# A nanobody against a Mesorhizobium response regulator

The target was a response regulator from Mesorhizobium, possibly a single domain of the full protein. Its binding site combined aromatic and aliphatic side chains, exposed loop backbone and acidic groups. The binder was a 118-residue nanobody.

Target sequence: MLSPVVLVVEDEELISWNLEAELVEAGYTVALARSCAEAADFLDTHWPDVAVLDVRLSDGECIDAAKKLYANGVPFIVHSAFPPTDIDVAFRPGTSVSKPGGISDIVAEVTRLTASTKEPF

Starting nanobody: EVQLVESGGGLVQPGGSLRLSCTASGMIYNIYSMGWYRQAPGNQRELAATIFRYGIIHYADSVKGRFTISRDKNTVYLQMNSLKPEDTAVYYCHLRLKLSWPSLAEYWGQGTQVTVSS

Computed backbone of the complex, before any changes:
Amino acid sequence: MLSPVVLVVEDEELISWNLEAELVEAGYTVALARSCAEAADFLDTHWPDVAVLDVRLSDGECIDAAKKLYANGVPFIVHSAFPPTDIDVAFRPGTSVSKPGGISDIVAEVTRLTASTKEPF
Amino acid sequence: EVQLVESGGGLVQPGGSLRLSCTASGMIYNIYSMGWYRQAPGNQRELAATIFRYGIIHYADSVKGRFTISRDKNTVYLQMNSLKPEDTAVYYCHLRLKLSWPSLAEYWGQGTQVTVSS
């Protein structure tokens, strides 16, 4: 039985640790990327079930990662404080969760996005 | 072993319609995506449409608005409307299964000819 894999793209260590802990408790395997470049490179050889993206990290905007997630059919959450007009169109296929929103909102959305695996063949 | 059984190709006049289907059989677990690629003579195989396990759908720009992909369990369908001579190609069913992390397995059908003659 395969555990669903969540890619978490976050450079704030405390946030990423808390999110990982909650996702592992919810039954997910977590892969972490601490930069936009690391996330983009990871997605060249890995296919997670869902991703959680911070739009901007210390190395810029995670546009390439968002494009790769879409191209690979990986649903993703956009964890951003910015309105839609302030972020690249590459993030539009993602589901937004506002930055004041807590980790439980993100975990709930990850669960919802992967729920289609409950359907039988 | 995994087998892909395709049907629905043929000869059609411009403006006509065809519906392709492809059923995956065998040890089918954890479907990641199912879809259709096409290859015209002298060209590279290119995406026509793919549907992913979580509902994301991709279409090539050249078929958007004319082709509709759908999936029912292990069967994928491609409804092709308003067909043009440029749609003439061999259409290949494509299946990706999610194995142990991070691996995918890919399978291809034998292809079915679609000919749109003016």
């Amino acid at each position: 039985m395969l555990s669903p894999v969540v890619l978490v793209v976050e450079d704030e260590e405390l946030i990423s640790w808390n999110l990982e802990a909650e996702l592992v408790e919810a039954g997910y395997t977590v892969a972490l990327a601490r930069s936009c470049a690391e996330a983009a490179d990871f997605l060249d050889t890995h296919w997670p079930d869902v991703a959680v993206l911070d739009v901007r990290l210390s190395d810029g905007e995670c546009i390439d990662a968002a494009k790769k997630l879409y191209a690979n059919g990986v649903p993703f959450i956009v964890h951003s404080a910015f309105p839609p007009t302030d972020i690249d169109v590459a993030f539009r296929p993602g589901t937004s969760v506002s930055k004041p929103g807590g980790i439980s909102d993100i975990v709930a959305e990850v669960t919802r996005l992967t729920a289609s695996t409950k359907e039988p063949f | 072993e995994v087998q892909l059984v395709e049907s629905g190709g043929g000869l059609v006049q411009p403006g006509g319609s065809l519906r392709l289907s492809c059923t995956a059989s065998g040890m089918i677990y954890n479907i990641y995506s199912m879809g259709w690629y096409r290859q015209a003579p002298g060209n590279q195989r290119e995406l026509a449409a793919t549907i992913f396990r979580y509902g994301i759908i991709h279409y090539a720009d050249s078929v958007k608005g004319r082709f509709t992909i759908s999936r029912d369990k292990n069967t994928v369908y491609l409804q092709m409307n308003s067909l043009k001579p440029e749609d003439t190609a061999v259409y290949y069913c494509h299946l990706r299964l999610k194995l142990s992390w991070p691996s995918l397995a890919e399978y291809w059908g034998q292809g079915t000819q679609v000919t749109v003659s003016s």

Numbering runs sequentially along each chain rather than following an antibody scheme. All structures and binding effects described here were computed, not measured. Every edit was made in the nanobody, and each mutant was compared with the parent, the best design up to that point.

## The CDR loops across the site

The first mutant carried F52T in CDR2, replacing a ring that lay against target N72 and G73. It was predicted to be severely damaging, and no reliable binding pose emerged. A short, polar threonine probably could not cover this stretch of loop as phenylalanine did.

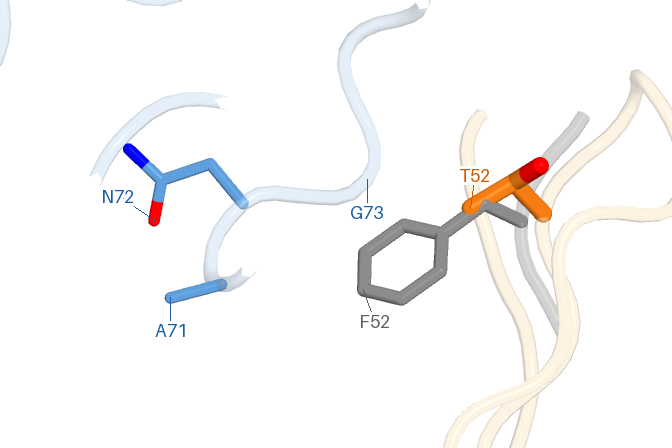
F52T laid onto the parent's pose near target A71, N72 and G73, with the old side chain gray, the new one orange and target residues blue. These views use one predicted model apiece and draw its polar contacts as dashes; the discussion ignores those that don't recur across predictions.

Next came Y29D and N30S in CDR1, with W101L in CDR3. Y29 had no stable contact, N30 grazed target L2, and W101 nestled among target V5, F42, H46, W47 and P48. The combination was predicted to be tolerated, without displacing the parent. None of the new residues held a steady contact, leaving it unexplained why losing the tryptophan cost so little.

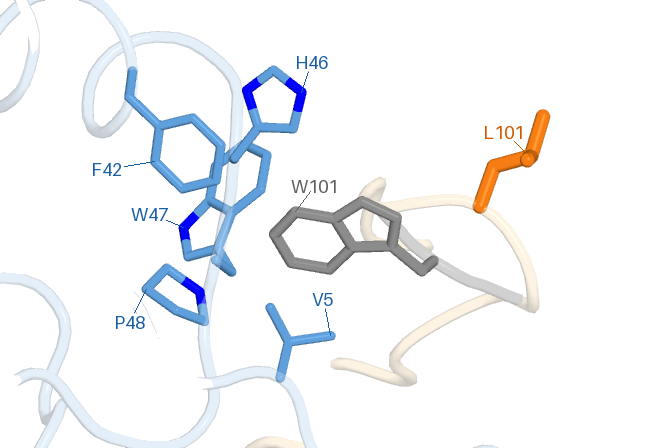
W101L beside target V5, F42, H46, W47 and P48.

Y29R, R53I and L104I changed the non-contacting Y29, an arginine paired with target D49, and a leucine resting on target W47. This mutant was predicted to bind far worse and had no dependable pose. Loss of the salt bridge was a plausible cause, though no edit was isolated.

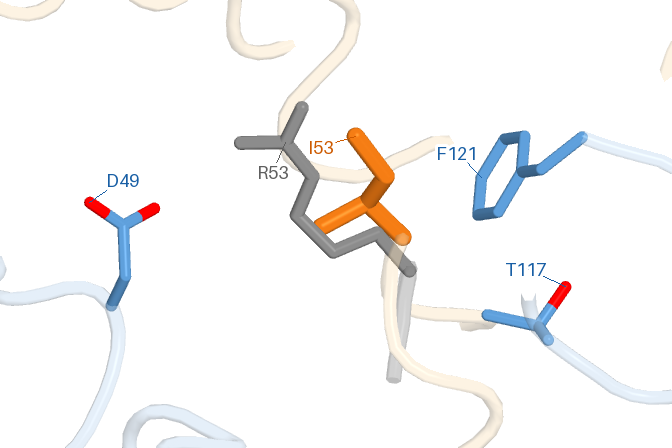
R53I near target D49, T117 and F121.

Y29M, I57H and L104P again altered Y29 and the leucine on target W47, along with an isoleucine that brushed target Y70. The mutant underperformed in silico and could not be placed with confidence. Proline restricts the backbone and may have distorted CDR3, but the other edits could have contributed.

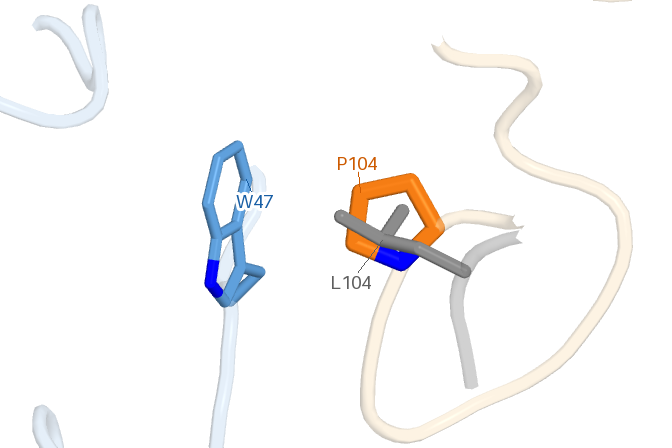
L104P beside target W47.

## CDR3 and its neighbors around target W47 and D49

K98R and S100Y were made together. K98 formed a hydrogen bond to the backbone of target W47 and a salt bridge with target D49, while S100 only skimmed target L2. The pair was predicted to stabilize the complex, and this mutant became the parent.

R98 kept both polar interactions and also lay against target L2 and W47, whereas Y100 remained peripheral. Nearby, binder R96 met target W47, and binder P102 gained a backbone hydrogen bond to it. Arginine's flat guanidinium group can rest on a ring while donating hydrogen bonds, which made it the likelier contributor.

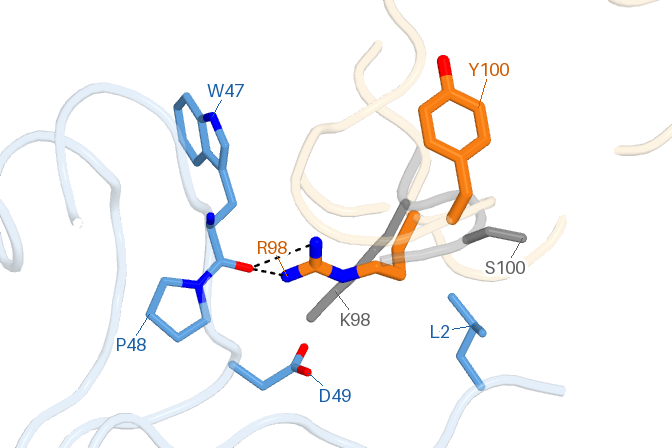
K98R and S100Y near target L2, W47, P48 and D49.

The next mutant combined N30R, R98K and W101L. N30 now grazed target F121, R98 engaged target L2, W47 and D49, and W101 covered the patch around target V5 and F42. The edits were predicted to destabilize the complex greatly. R30 reached target L2 and F121, but K98 kept only the polar interactions, L101 touched only target V5, and the backbone bond from binder P102 disappeared. A loosened CDR3 probably outweighed any gain in CDR1.

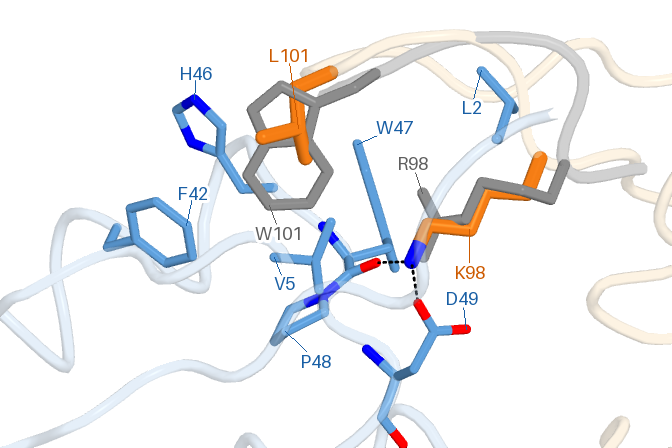
R98K and W101L near target V5, F42, W47 and D49.

R53Y and W101L removed the CDR2 salt bridge to target D49 and the tryptophan on the same patch. The mutant was predicted to bind much worse, with no credible pose. Because leucine at 101 had been tolerated once, suspicion fell on losing R53, although the edits may have compounded each other.

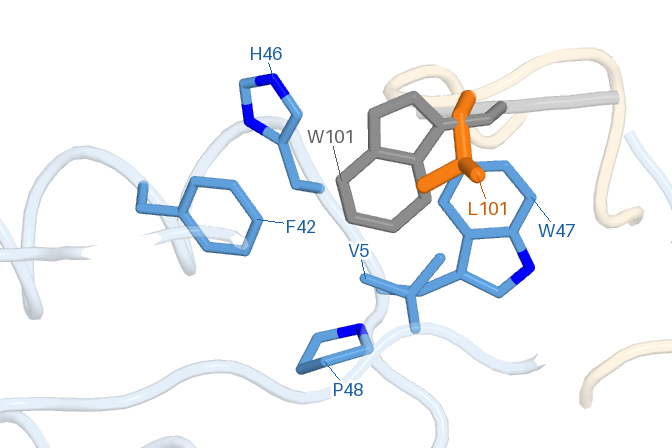
W101L at the patch formed by target V5, F42, H46, W47 and P48.

I56W enlarged a CDR2 residue that sat on target Y70 and G73. It was predicted to be damaging. The tryptophan additionally reached target V74, P75, F76 and P93, and binder M34 met target F121, but binder R96 left target W47. The bulky ring may have changed how the nanobody sat, so a broader local contact did not mean a better fit.

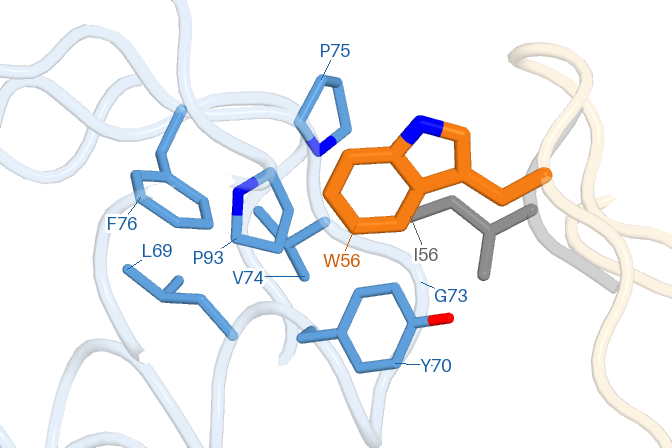
W56, introduced by I56W, among target Y70, G73, V74, P75, F76 and P93.

R98K, W101L and P102S changed the arginine at target W47 and D49, the tryptophan beside it, and a proline that touched target H46 and bonded to the target W47 backbone. They were predicted to be tolerated, and the parent stayed. L101 now contacted target V5, H46 and W47 and took over the backbone bond. K98 kept its polar interactions, and S102 still touched target H46. Removing proline's constraint may have let the leucine settle.

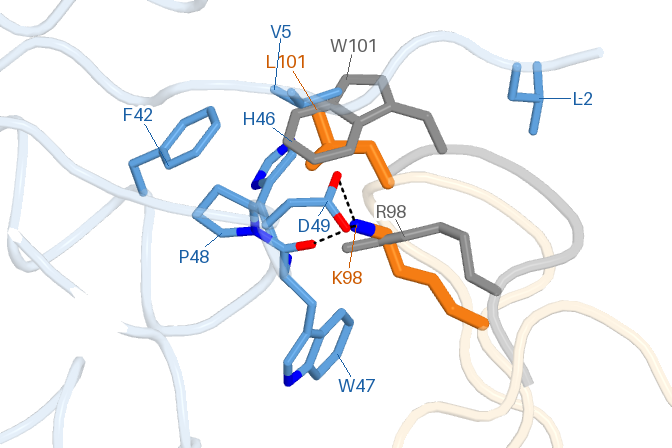
W101L and R98K near target V5, H46, W47 and D49.

N30R, W101L and P102S paired the same edits at 101 and 102, on the target V5 and H46 patch, with replacement of the asparagine near target F121. This mutant outperformed in silico and became the parent.

L101 again supplied the backbone bond to target W47, while S102 made only glancing contact. R30 formed a salt bridge with target D49 and lay against target F121, and binder R53 paired with target E119. A reseated CDR3 and extra positive charge near these acids plausibly worked together, but no single edit could be credited.

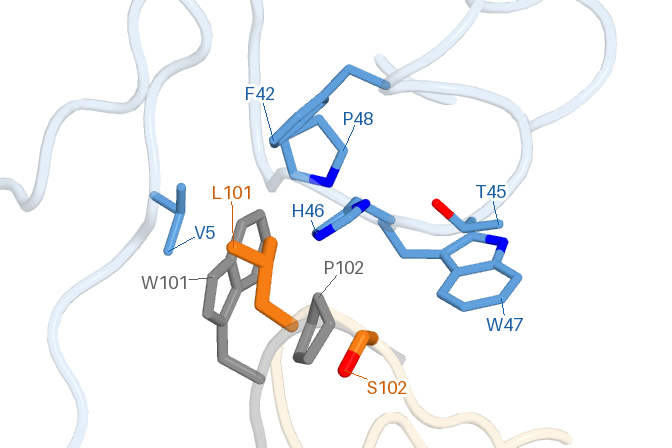
W101L and P102S near target V5, T45, H46, W47 and P48.

Y100S restored the original serine in place of a tyrosine with no lasting target contact. It was predicted to be advantageous and was carried forward. Serine made no steady contact either, though binder I56 regained its contact with target Y70. The contacts offered no direct explanation, but the result suggested that K98R had driven the earlier paired gain.

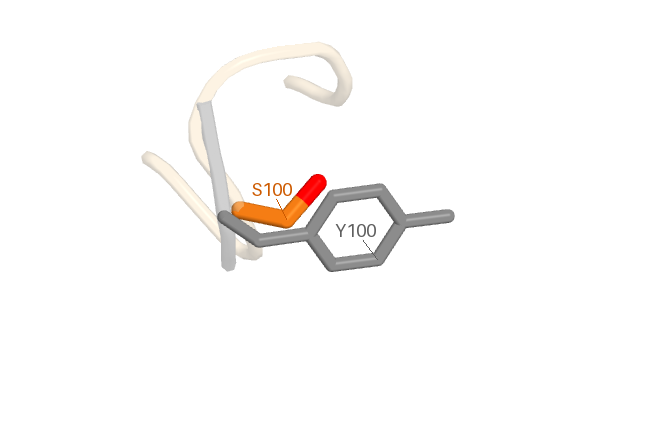
Y100S, with no target residue close enough to be drawn.

## The aromatic contacts at target N72 and the CDR3 tip

Y32N, F52T and H58E replaced three rings. Y32 lay on target W47 and hydrogen-bonded to the target N72 backbone, F52 covered target N72 and G73, and H58 touched target Y70 and A71, bonding to the former's backbone. The mutant was predicted to be highly damaging and lacked a trustworthy pose. F52T alone had been similarly costly, so little could be inferred about the other edits.

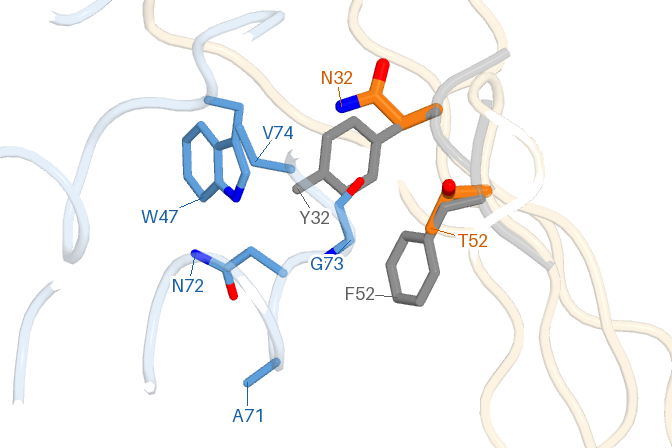
Y32N and F52T laid onto the parent's pose near target W47, A71, N72 and G73.

Y32I and F52Y altered the tyrosine spanning target W47 and N72 and the phenylalanine on target N72 and G73. The mutant fell far short of the parent in silico. Y52 kept its packing and added a hydrogen bond to the target A71 backbone. I32 still touched target W47 but could not bond to target N72, and binder I31 and framework R71 lost their contacts with target E119. These losses may have outweighed the new bond.

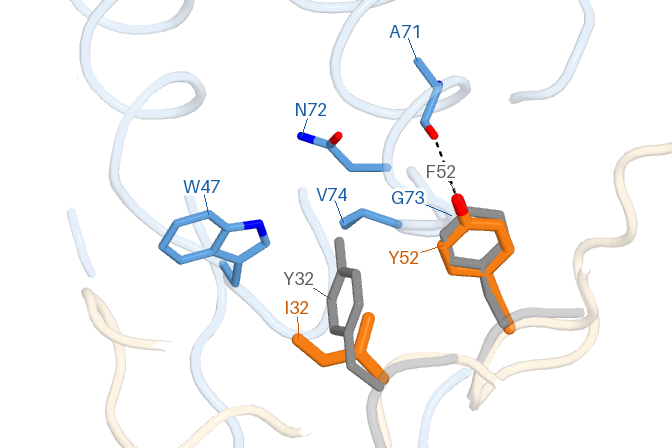
F52Y and Y32I near target W47, A71, N72 and G73.

L101Y returned a ring to the CDR3 tip, where leucine touched target V5, H46, W47 and P48. It was predicted to bind worse. Tyrosine kept the backbone bond and reached target F42, but gave up packing against target W47 and P48. In this version of the loop, leucine apparently fitted more snugly.

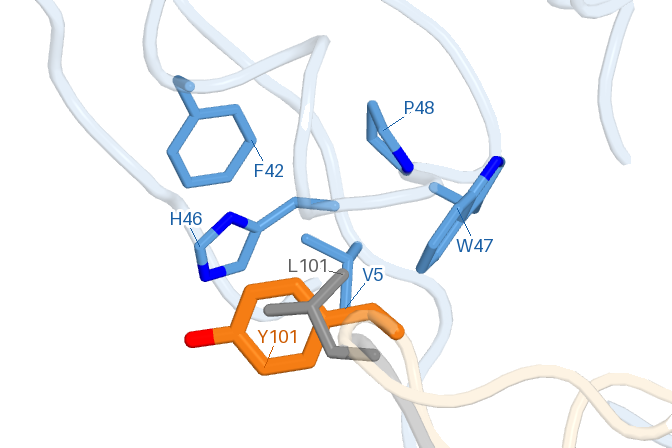
L101Y among target V5, F42, H46, W47 and P48.

## CDR2 and CDR1 from target G73 to E119

F52L exchanged the ring over target N72 and G73 for a branched hydrocarbon. It was predicted to destabilize the complex severely, and no convincing pose was found. Hydrophobicity alone seemed insufficient: glycine leaves the backbone exposed, offering a surface well suited to a flat ring.

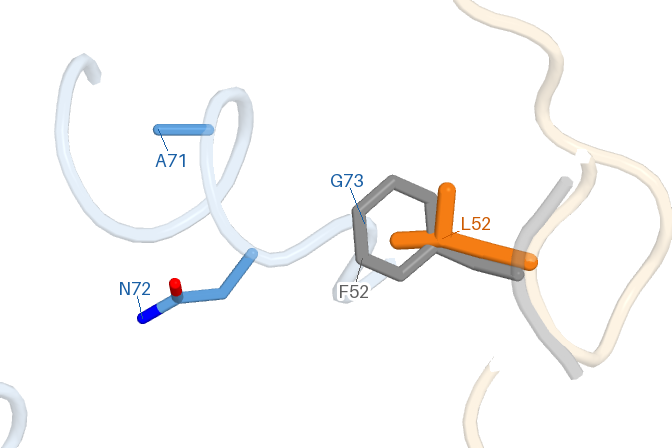
F52L beside target A71, N72 and G73.

F52M was combined with Y54F, which removed a hydroxyl bonded to target D49 from a ring that also touched target P75, T114 and T117. Predicted binding was far worse. The pose shifted, leaving M52 on target G73 alone and F54 against target P4, D49 and T114. Binder Y32 lost its bond to target N72, and binder R53 switched from target E119 to D49. Either edit could have unseated CDR2.

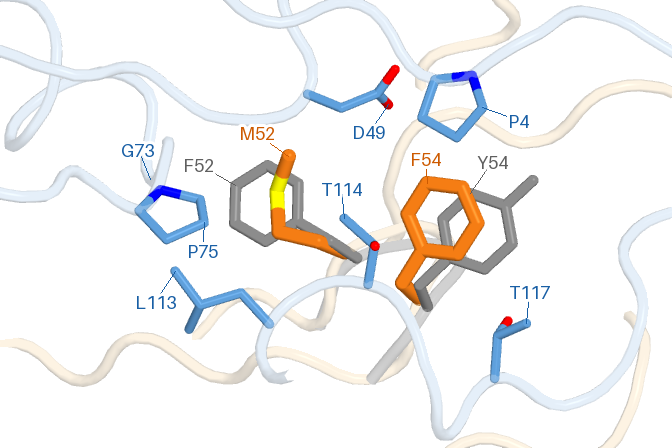
Y54F and F52M near target P4, D49, G73 and T114, with the old binder laid onto the new pose.

Y32R replaced the tyrosine linking target W47 to the target N72 backbone. It underperformed in silico. Arginine reproduced both interactions, but binder I31 lost target E119 and binder I56 lost target Y70. The rigid tyrosine may have positioned the neighboring loops better than a flexible chain could.

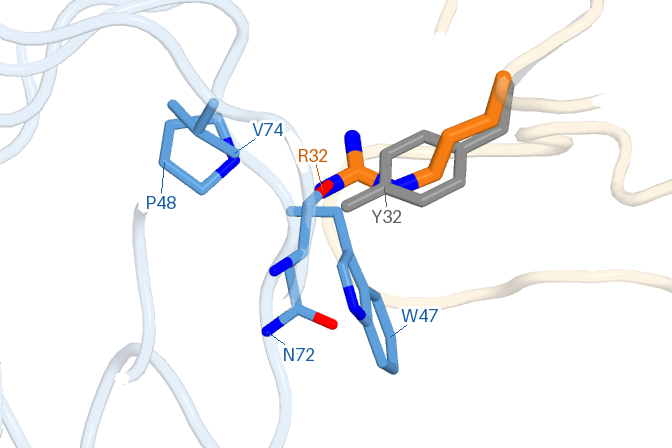
Y32R near target W47, P48, N72 and V74.

R30S, Y32Q and R53W changed an arginine now resting on target L2, the tyrosine at target W47 and N72, and the arginine paired with target E119. The mutant was predicted to be very damaging, and its pose was uncertain. Removing two positive charges and a ring probably weakened several attachments at once.

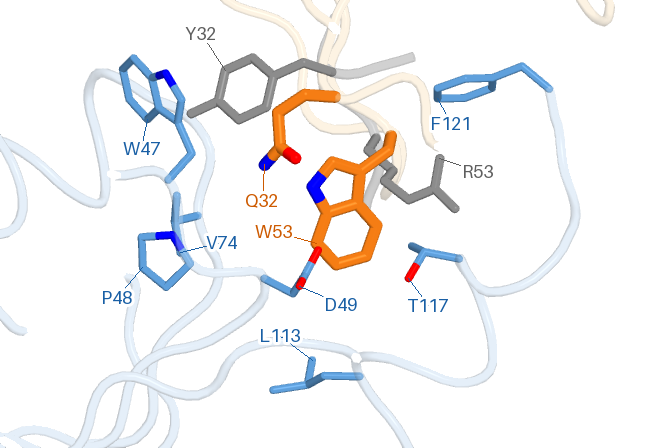
R53W and Y32Q near target W47, D49, T117 and F121.

## The whole interface

The best design was the parent established by Y100S. It differed from the start by N30R, K98R, W101L and P102S, had a confidently modelled interface, and was predicted to bind far better.

Final nanobody: EVQLVESGGGLVQPGGSLRLSCTASGMIYRIYSMGWYRQAPGNQRELAATIFRYGIIHYADSVKGRFTISRDKNTVYLQMNSLKPEDTAVYYCHLRLRLSLSSLAEYWGQGTQVTVSS

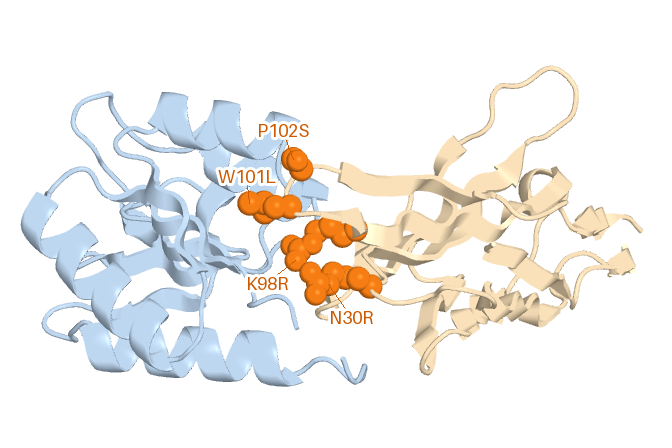
The final complex, with the target pale blue, the binder pale orange and side chains that differ from the start as orange spheres.

The predictions favored a binder that surrounded target W47 with Y32, R98, L101 and L104, and that bonded to its backbone. They favored tyrosine at 32, phenylalanine at 52 over target N72 and G73, and isoleucine rather than tryptophan at 56. Binder Y54 and H58 supplied hydrogen bonds to target D49 and the target Y70 backbone, though neither was tested alone.

Positive charge suited the acidic positions, with binder R98 at target D49 and binder R53 and R71 at target E119. At the CDR3 tip, the favored arrangement was leucine at 101 between serines at 100 and 102, reached in the company of R30. The changes to avoid were removing the ring at 52, replacing Y32, adding bulk at 56, 100 or 101 in the final design and, less certainly, giving up the charge at 53.